Nanobody variants against a DUF2268 domain-containing protein

This site asks a binder to cover a spread of aromatic side chains while accommodating the charged groups and exposed backbone that lie among them. Burying a ring is usually favorable, but burying a polar group without a partner has a cost. The target is a DUF2268 domain-containing protein from Candidatus Saccharibacteria, and the binder is a nanobody. All structures and outcomes here are computed, and none rests on a binding measurement.

Target sequence: MNKVNILLTEANGNLSDKRKMIMDAVRAAEEYAFPKLKIDWDIDVLVTNRVPMIIPENGAGGYTFSADFIRINIDDNKATRNLISETLVHEFCHAARWGKNDEWGNSLFNGLIFEGLACTLEADFVKNKSEKSLFIKTVLERSDDENKKILNLIQNKLDANEYNYNEIFFNGNDELPRWSGYSLGYYLVKKYLEKTNKKIEDAFADKYAEFKIVL

Starting nanobody: EVQLLESGGGEVQPGGSLRLSCAASGFTVSEYFMSWYRQAPGKQREWVSTIPFDGYKVYAESVKGRFTISRDNAKNTLYLQMSSLRAEDTAVYYCAKQSRYFASPRIGVDSWGQGTLVTVKP

Here is the predicted structure of the unmutated complex.
């Protein structure tokens, strides 16, 4: 009934020997995420090796354009079925939230929750798998004490609409480790689920203000 | 130093048109996701439109079919063509430079312009 339409950039031939692996990866992510998030609309997933916006260690990166359009960028020499699936599960959480929550606005806190919810679903997807990305392992292994330090460093900026997204979420700086925004977001969402006794499938579309109870 | 300078705001009658410009310096607009946001009095800033570096344009539902985002790479400038303007479009419009990596249209702004006011007369 509802489905993922899988689109590949095939004209240069670079993905032809990887087509089955890519299709299987997308279907595995769909099979996991659609029933959990109750996605009841079609989603186009474009998989391409022509856009180099990836996490190098994963050989993959994702971008959710809207509730119904996701692009997965891959390094076709490095990406695996499991890493593509993991990346897409992260993006399906974004798409599902986009389709069920009409909030807009760009505060640091909202960015932390947005990415933390996706990391939570991604972490659940990989919890029983031997292959996990360096990205999600880093998020899962970062201690509560380290995440509290990260929170203290950025706490005065949580309501700001202007902040260095790339530094906080990706690169880090002299005080913030790599992927600080993702690990802190994951930590805050974990605390919210504990306090509310909710599972991710019940919380992924909750309003941003509801998450403030964990501060 | 990154700078984003909006212009083209003003007063317009309902049904009218305006073209907003955002001159960028300190970075190359074609290498980033670029967006327009707006903020009406007493409301939170809301996303309007994004043009990723690869050119696939996305719009908020409230402006789809009426607004067009574009860029001129030679002039390093972002545009928002607004048509069929309504009273609810009255807001300060902000140009935004988003993260080069993994941003969503609704989050991930690195830098904001100072804004340009658009007023649609009742």
């Amino acid at each position: 009934m509802n489905k993922v339409n899988i689109l590949l950039t095939e004209a240069n031939g670079n993905l032809s020997d990887k087509r089955k692996m890519i299709m299987d990866a997308v279907r595995a992510a769909e099979e996991y995420a659609f029933p959990k998030l109750k996605i009841d609309w079609d989603i186009d997933v474009l998989v391409t090796n022509r856009v180099p916006m990836i996490i190098p260690e994963n050989g993959a990166g994702g971008y959710t354009f809207s509730a119904d359009f996701i692009r997965i960028n891959i390094d076709d020499n490095k990406a695996t079925r499991n890493l593509i699936s993991e990346t897409l599960v992260h993006e399906f959480c974004h798409a599902a939230r986009w389709g069920k929550n009409d909030e807009w606005g760009n505060s640091l806190f909202n960015g932390l929750i947005f990415e933390g919810l996706a990391c939570t679903l991604e972490a659940d997807f990989v919890k029983n798998k031997s292959e996990k990305s360096l990205f999600i392992k880093t998020v899962l292994e970062r201690s509560d004490d380290e995440n509290k330090k990260i929170l203290n460093l950025i706490q005065n900026k949580l309501d700001a609409n202007e902040y260095n997204y790339n530094e906080i979420f990706f690169n880090g700086n002299d005080e913030l480790p790599r992927w600080s925004g993702y690990s802190l977001g994951y930590y805050l969402v974990k605390k919210y689920l504990e306090k509310t006794n909710k599972k991710i499938e019940d919380a992924f579309a909750d309003k941003y203000a509801e998450f403030k109870i964990v501060l | 130093e990154v700078q984003l300078l909006e212009s083209g705001g003003g007063e317009v009658q309902p049904g009218g048109s305006l073209r907003l410009s955002c001159a960028a310096s300190g970075f190359t607009v074609s290498e980033y996701f670029m967006s327009w946001y707006r903020q009406a009095p007493g409301k939170q800033r809301e996303w309007v439109s994004t043009i990723p570096f690869d050119g696939y344009k996305v719009y908020a539902e409230s402006v789809k079919g009426r607004f067009t985002i574009s860029r001129d790479n030679a002039k390093n400038t972002l545009y928002l063509q607004m048509s069929s303007l309504r009273a609810e479009d009255t807001a300060v419009y902000y140009c935004a430079k988003q993260s080069r990596y993994f941003a969503s249209p609704r989050i991930g702004v690195d830098s904001w312009g100072q804004g340009t006011l658009v007023t649609v007369k009742p």

Numbering runs sequentially along each chain, with no antibody scheme. Each mutant is made from, and compared with, the best design so far, called the incumbent.

The first mutant swaps R to Y at position 106, in CDR3, and the result is a large predicted loss. The arginine lies against target W98 and hydrogen bonds to the backbone of target N101 and E103. With tyrosine, the nanobody cannot be placed reliably, so there are no new contacts to inspect. A rigid ring tipped with a hydroxyl may fit poorly in this version of the loop. The starting design remains the incumbent.

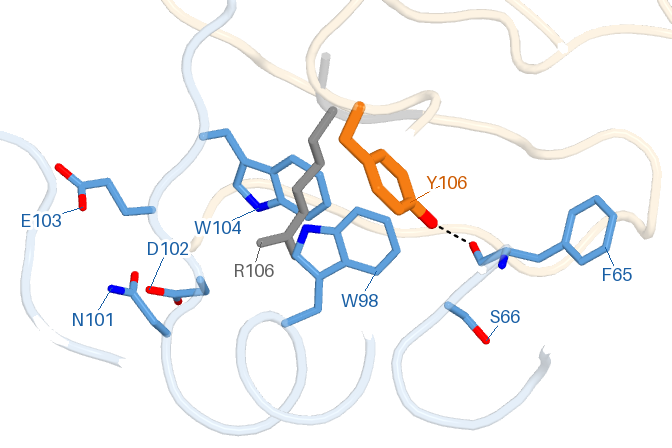
R to Y at position 106 near target W98, N101 and E103, with the old side chain in gray, the new one in orange and target residues in blue. Dashes in these pictures mark polar contacts in a single prediction; only those that persist from model to model count as bonds in the text.

Swapping I to P at position 107, also in CDR3, brings a large predicted loss. Isoleucine nestles against target G111, F114, E115 and Y165, whereas the proline mutant has no dependable modelled placement. Proline restricts the backbone and removes its amide hydrogen, so a distorted loop is a plausible cause. The swap is dropped.

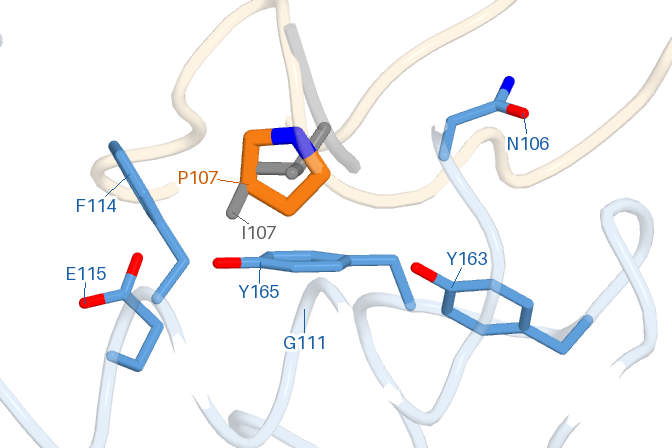
I to P at position 107, with target G111, F114, E115 and Y165.

In CDR2, Y to F at position 56 gives a predicted gain. Both rings rest on target F65 and F69, so the contacts alone do not explain the difference. Perhaps the tyrosine hydroxyl gives up water beside this nonpolar patch and gets little in return. The mutant becomes the incumbent.

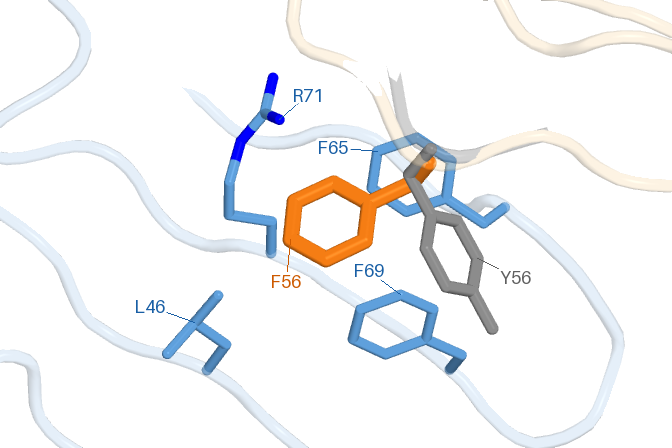
Y to F at position 56, beside target F65, F69 and R71.

The next mutant takes S to L at position 104 in CDR3 and shows a predicted loss. Serine touches target F114, and leucine also reaches target Y63, T64, H94 and W98. Meanwhile, binder framework residue W47 loses its contact with target W98. The larger side chain may crowd the loop's surroundings, making local contacts at the expense of the wider fit. Serine stays.

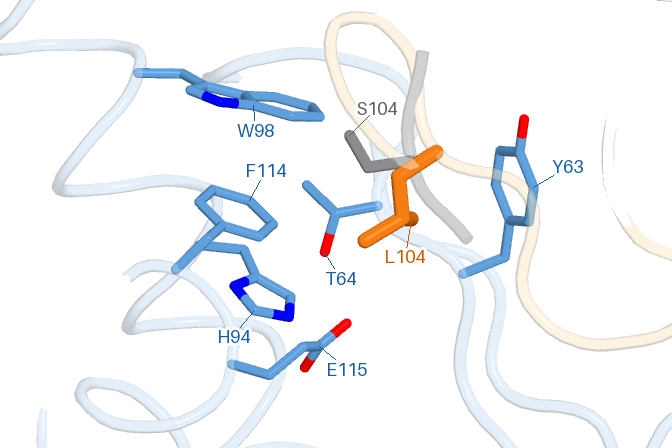
S to L at position 104, among target Y63, T64, H94, W98 and F114.

F to Y at position 33, in CDR1, yields a predicted gain. Phenylalanine meets target Y63; tyrosine keeps that contact, adds target F65 and hydrogen bonds to target R71. In the framework, binder Y37 now meets target N106, and binder Q44 touches target G105 and hydrogen bonds to target N110, although binder F56 in CDR2 slips off target F65. A polar tip seems to suit this spot, where target rings sit beside a charged group, though the distant changes may contribute. The swap is carried forward.

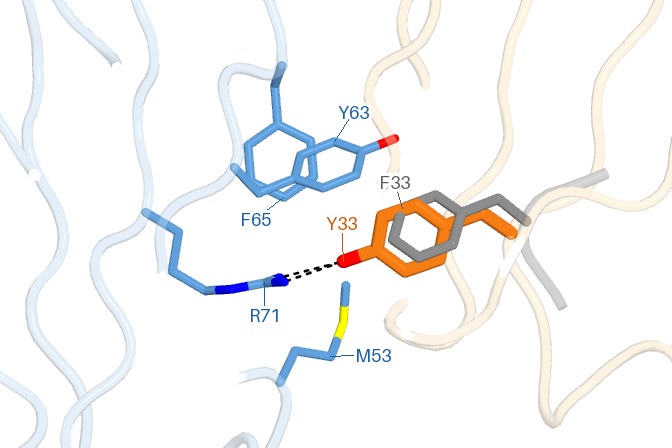
F to Y at position 33, with target Y63, F65 and R71.

A double mutant combines Y to I at position 33 with R to G at position 106, for a large predicted loss. Isoleucine touches target M53 and Y63 but lacks the tyrosine's links to target F65 and R71. Glycine only grazes the target, where arginine covers target W98, W104 and F114 and bonds to the nearby backbone. The nanobody also shifts, trading the recently gained framework contacts for others through binder Q44, F53 and D54. This mutant alone cannot apportion the loss between its swaps, and neither is kept.

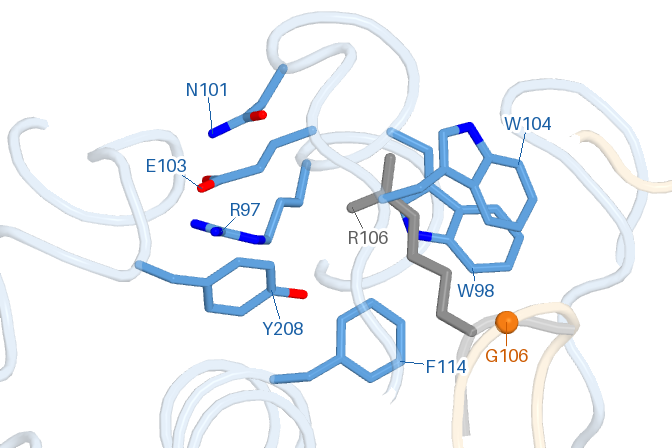
The R to G swap at position 106, with target R97, W98, W104 and F114.

On its own, Y to I at position 33 produces a predicted loss. Isoleucine holds on to target Y63 but gives up target F65 and R71, and a backbone hydrogen bond between binder W47 and target W104 disappears. A branched, wholly nonpolar side chain appears ill suited here. The double mutant falls further from the same incumbent, which suggests that glycine at binder position 106 does additional harm. Tyrosine is retained.

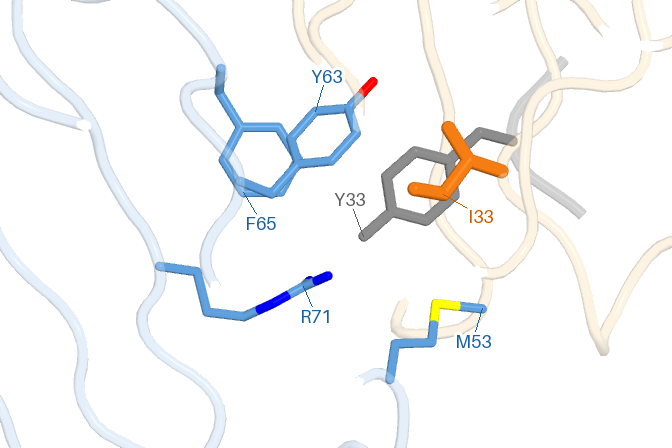
Y to I at position 33, near target M53, Y63, F65 and R71.

With A to S at position 103 in CDR3, the outcome is a predicted gain. Either residue makes only glancing contact with target Y63 and Y165, while elsewhere binder F56 regains target F65. The local contacts leave the gain unexplained, although a hydroxyl could alter the loop's solvation or preferred shape. Serine joins the incumbent.

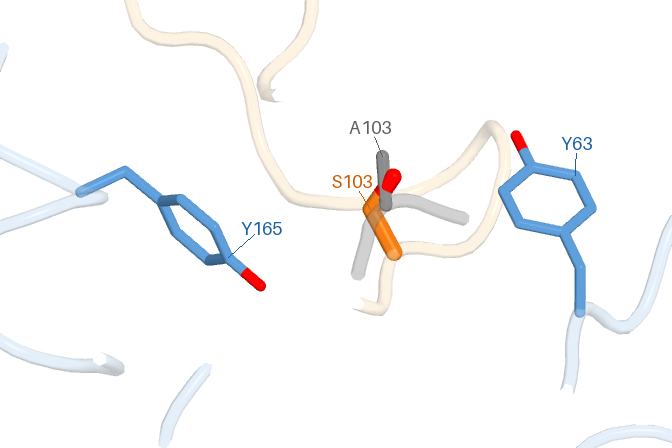
A to S at position 103, with target Y63 and Y165.

Two CDR3 swaps come together, F to A at position 102 and I to T at position 107, and they deliver a predicted gain. Alanine gives up the phenylalanine's packing against target I54, I55, G61 and F170, along with its backbone hydrogen bonds to target Y165 and Y182. Threonine keeps only target F114 from the isoleucine's contacts. In exchange, binder S103 pairs backbone to backbone with target T64 and hydrogen bonds to target E115, and binder W112 bonds to the backbone of target N161. Smaller side chains may let the loop settle against the target strand. Neither swap can be credited alone, and both are carried forward.

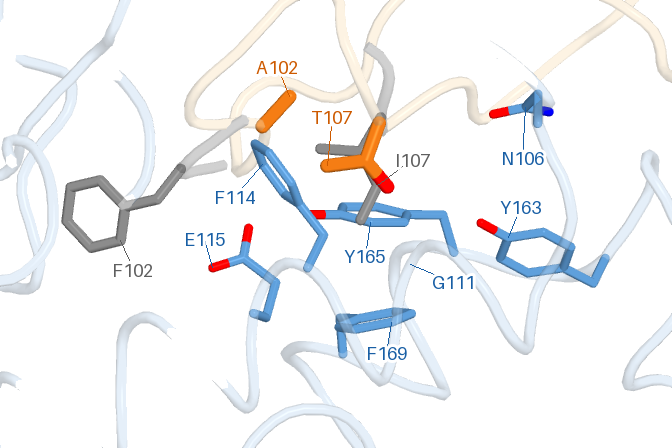
F to A at position 102 and I to T at position 107, with target G111, F114, Y165 and F169.

T to L at position 107 leaves the prediction essentially unchanged. Leucine keeps target F114 and adds target E115 and Y165, but binder W112 loses its hydrogen bond to target N161. These effects may cancel, and the position seems more tolerant of added bulk than of proline. The incumbent keeps threonine.

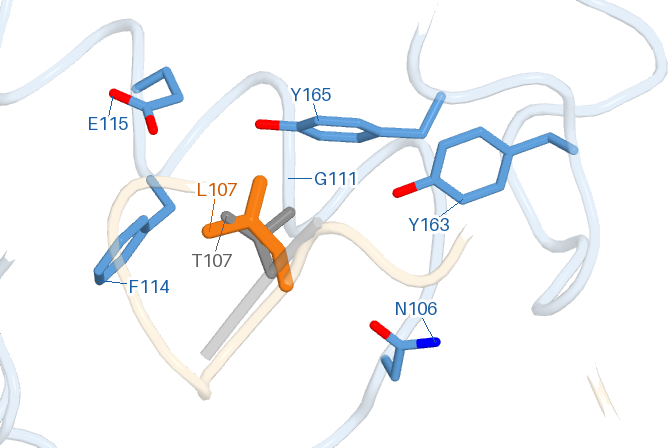
T to L at position 107, beside target F114, E115 and Y165.

Back in CDR2, F to L at position 53 comes out about level with the incumbent. The ring lies on target V51 and M53, while leucine finds no lasting partner. Since that contact can go without an evident predicted cost, it probably contributes little. Phenylalanine stays.

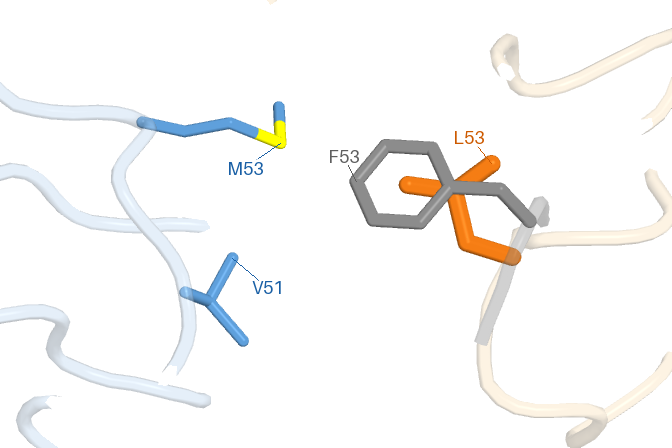
F to L at position 53, with target V51 and M53.

Changing D to V at position 110 in CDR3 gives neither a predicted gain nor a loss. The aspartate's hydrogen bond to target N166 is replaced by nonpolar contact with target Y165, and binder P105 picks up target F65. This looks like an even trade, and the incumbent stands.

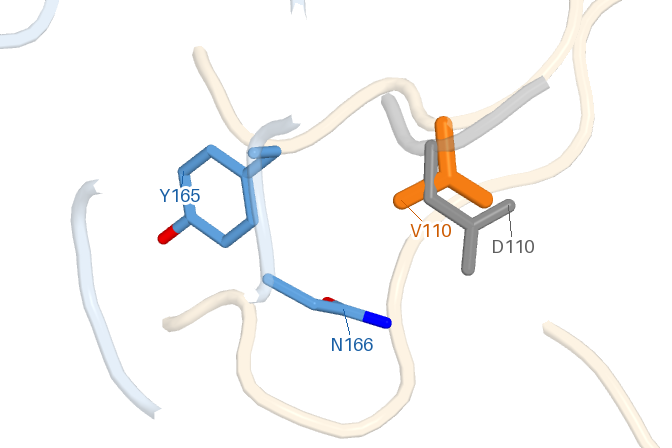
D to V at position 110, next to target Y165 and N166.

Another mutant pairs S to R at position 104 with R to L at position 106, and the predicted loss is large. In the incumbent, the serine hydrogen bonds to the backbone of target T64, and the arginine to that of target N101 and E103. No trustworthy complex emerges for the mutant. Crowding at binder position 104 would agree with the earlier leucine result there, but the swaps are not separated. Both are discarded.

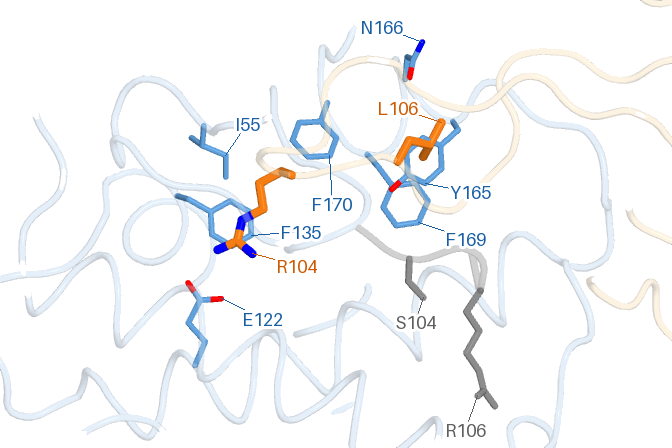
S to R at position 104 and R to L at position 106, laid onto the earlier design's pose, with target Y165, N166, F169 and F170.

P to S at position 52, in CDR2, registers a predicted gain. Proline only brushes target F65, whereas serine sits against it. Freeing the backbone from the proline ring may allow CDR2 to approach this aromatic patch more closely. This mutant takes over as the incumbent.

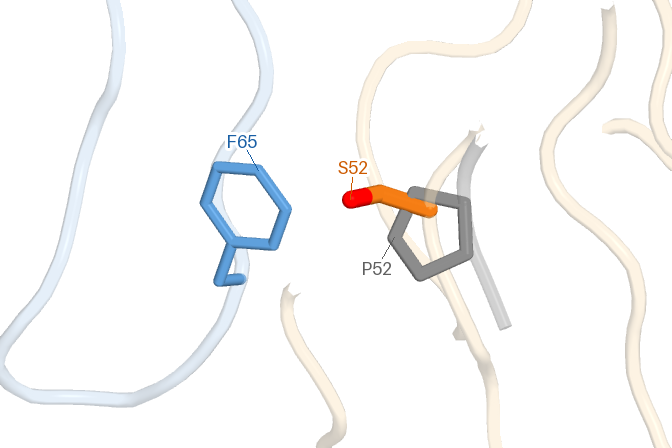
P to S at position 52, with target F65.

For Y to Q at position 33, the prediction hardly moves. Glutamine retains target Y63 without the tyrosine's contact with target F65 or its hydrogen bond to target R71. That bond is therefore dispensable in this background. Tyrosine and glutamine share a polar end that phenylalanine and isoleucine lack, which may matter more than any particular contact. The incumbent keeps tyrosine.

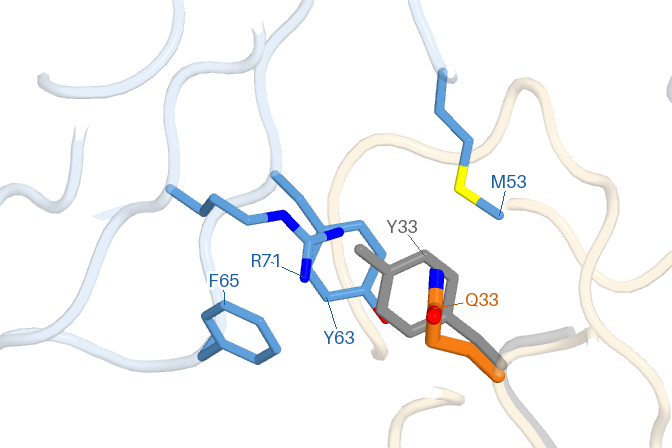
Y to Q at position 33, among target M53, Y63, F65 and R71.

The CDR3 swap of Y to L at position 101 is predicted to be roughly neutral. Leucine still touches target F170 but loses the contact with target N166 and the hydrogen bond to target N171, while binder R100 gains target M53. Nonpolar cover for target F170 may be enough here. The swap is not adopted.

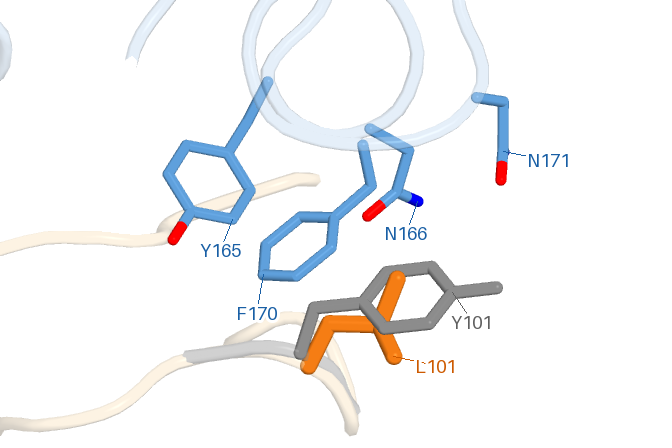
Y to L at position 101, with target N166, F170 and N171.

R to F at position 106 makes no appreciable predicted difference. Phenylalanine covers target W98, W104 and F114, just as arginine does. It forfeits the hydrogen bonds to target N101 and E103 but also removes a positive charge near target R97, which may compensate. The contacts do not explain why tyrosine fares so much worse in the starting design; either its hydroxyl or the different background could be responsible. Arginine remains.

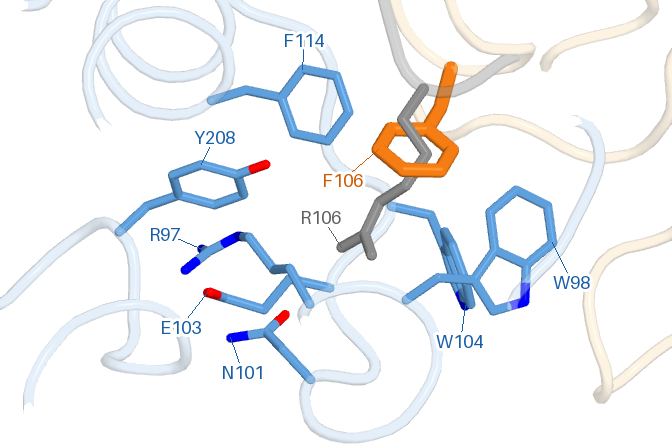
R to F at position 106, near target R97, W98, W104 and F114.

The best design overall is the incumbent that carries F to Y at position 33, P to S at 52, Y to F at 56, F to A at 102, A to S at 103 and I to T at 107. It shows a large predicted gain over the start, and its interface is modelled with confidence.

Final nanobody: EVQLLESGGGEVQPGGSLRLSCAASGFTVSEYYMSWYRQAPGKQREWVSTISFDGFKVYAESVKGRFTISRDNAKNTLYLQMSSLRAEDTAVYYCAKQSRYASSPRTGVDSWGQGTLVTVKP

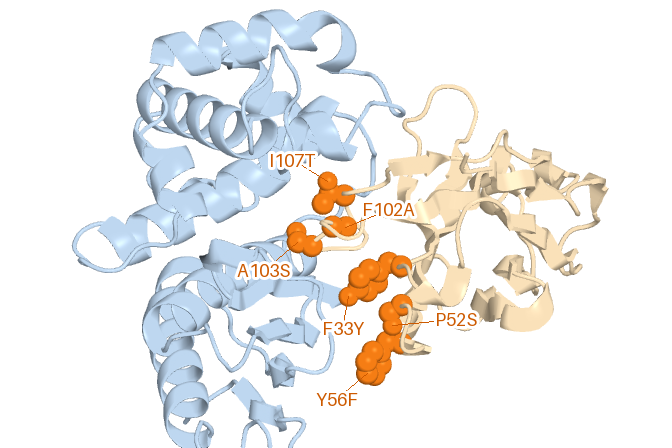
The whole final complex, with the target in pale blue, the binder in pale orange and the side chains that differ from the start as orange spheres.

The predictions favor a binder that covers the target's aromatic strand residues Y63, F65 and F69 and offers polar groups near target R71. On the binder, that means phenylalanine over tyrosine at position 56, serine over proline at 52, and a polar-ended tyrosine or glutamine at 33. Binder D54 forms a salt bridge with target R71, and binder framework residues R45, W47 and W112 engage the target loops around W104 and E162, though no swap tests these positions.

In CDR3, the predictions favor small residues alongside target T64: serines at binder positions 103 and 104, with alanine at 102 and threonine at 107 supported as a pair. Binder position 106 does best with a side chain that spans target W98, W104 and F114, either arginine or, in the final background, phenylalanine. Binder positions 53, 101 and 110 tolerate the aliphatic replacements tried, as does 107 with leucine. The predictions argue against bulk at 104, proline at 107, isoleucine at 33, probably glycine at 106, and tyrosine at 106 at least in the starting loop. Across the series, they appear to reward a well-seated loop more than extra side-chain contact.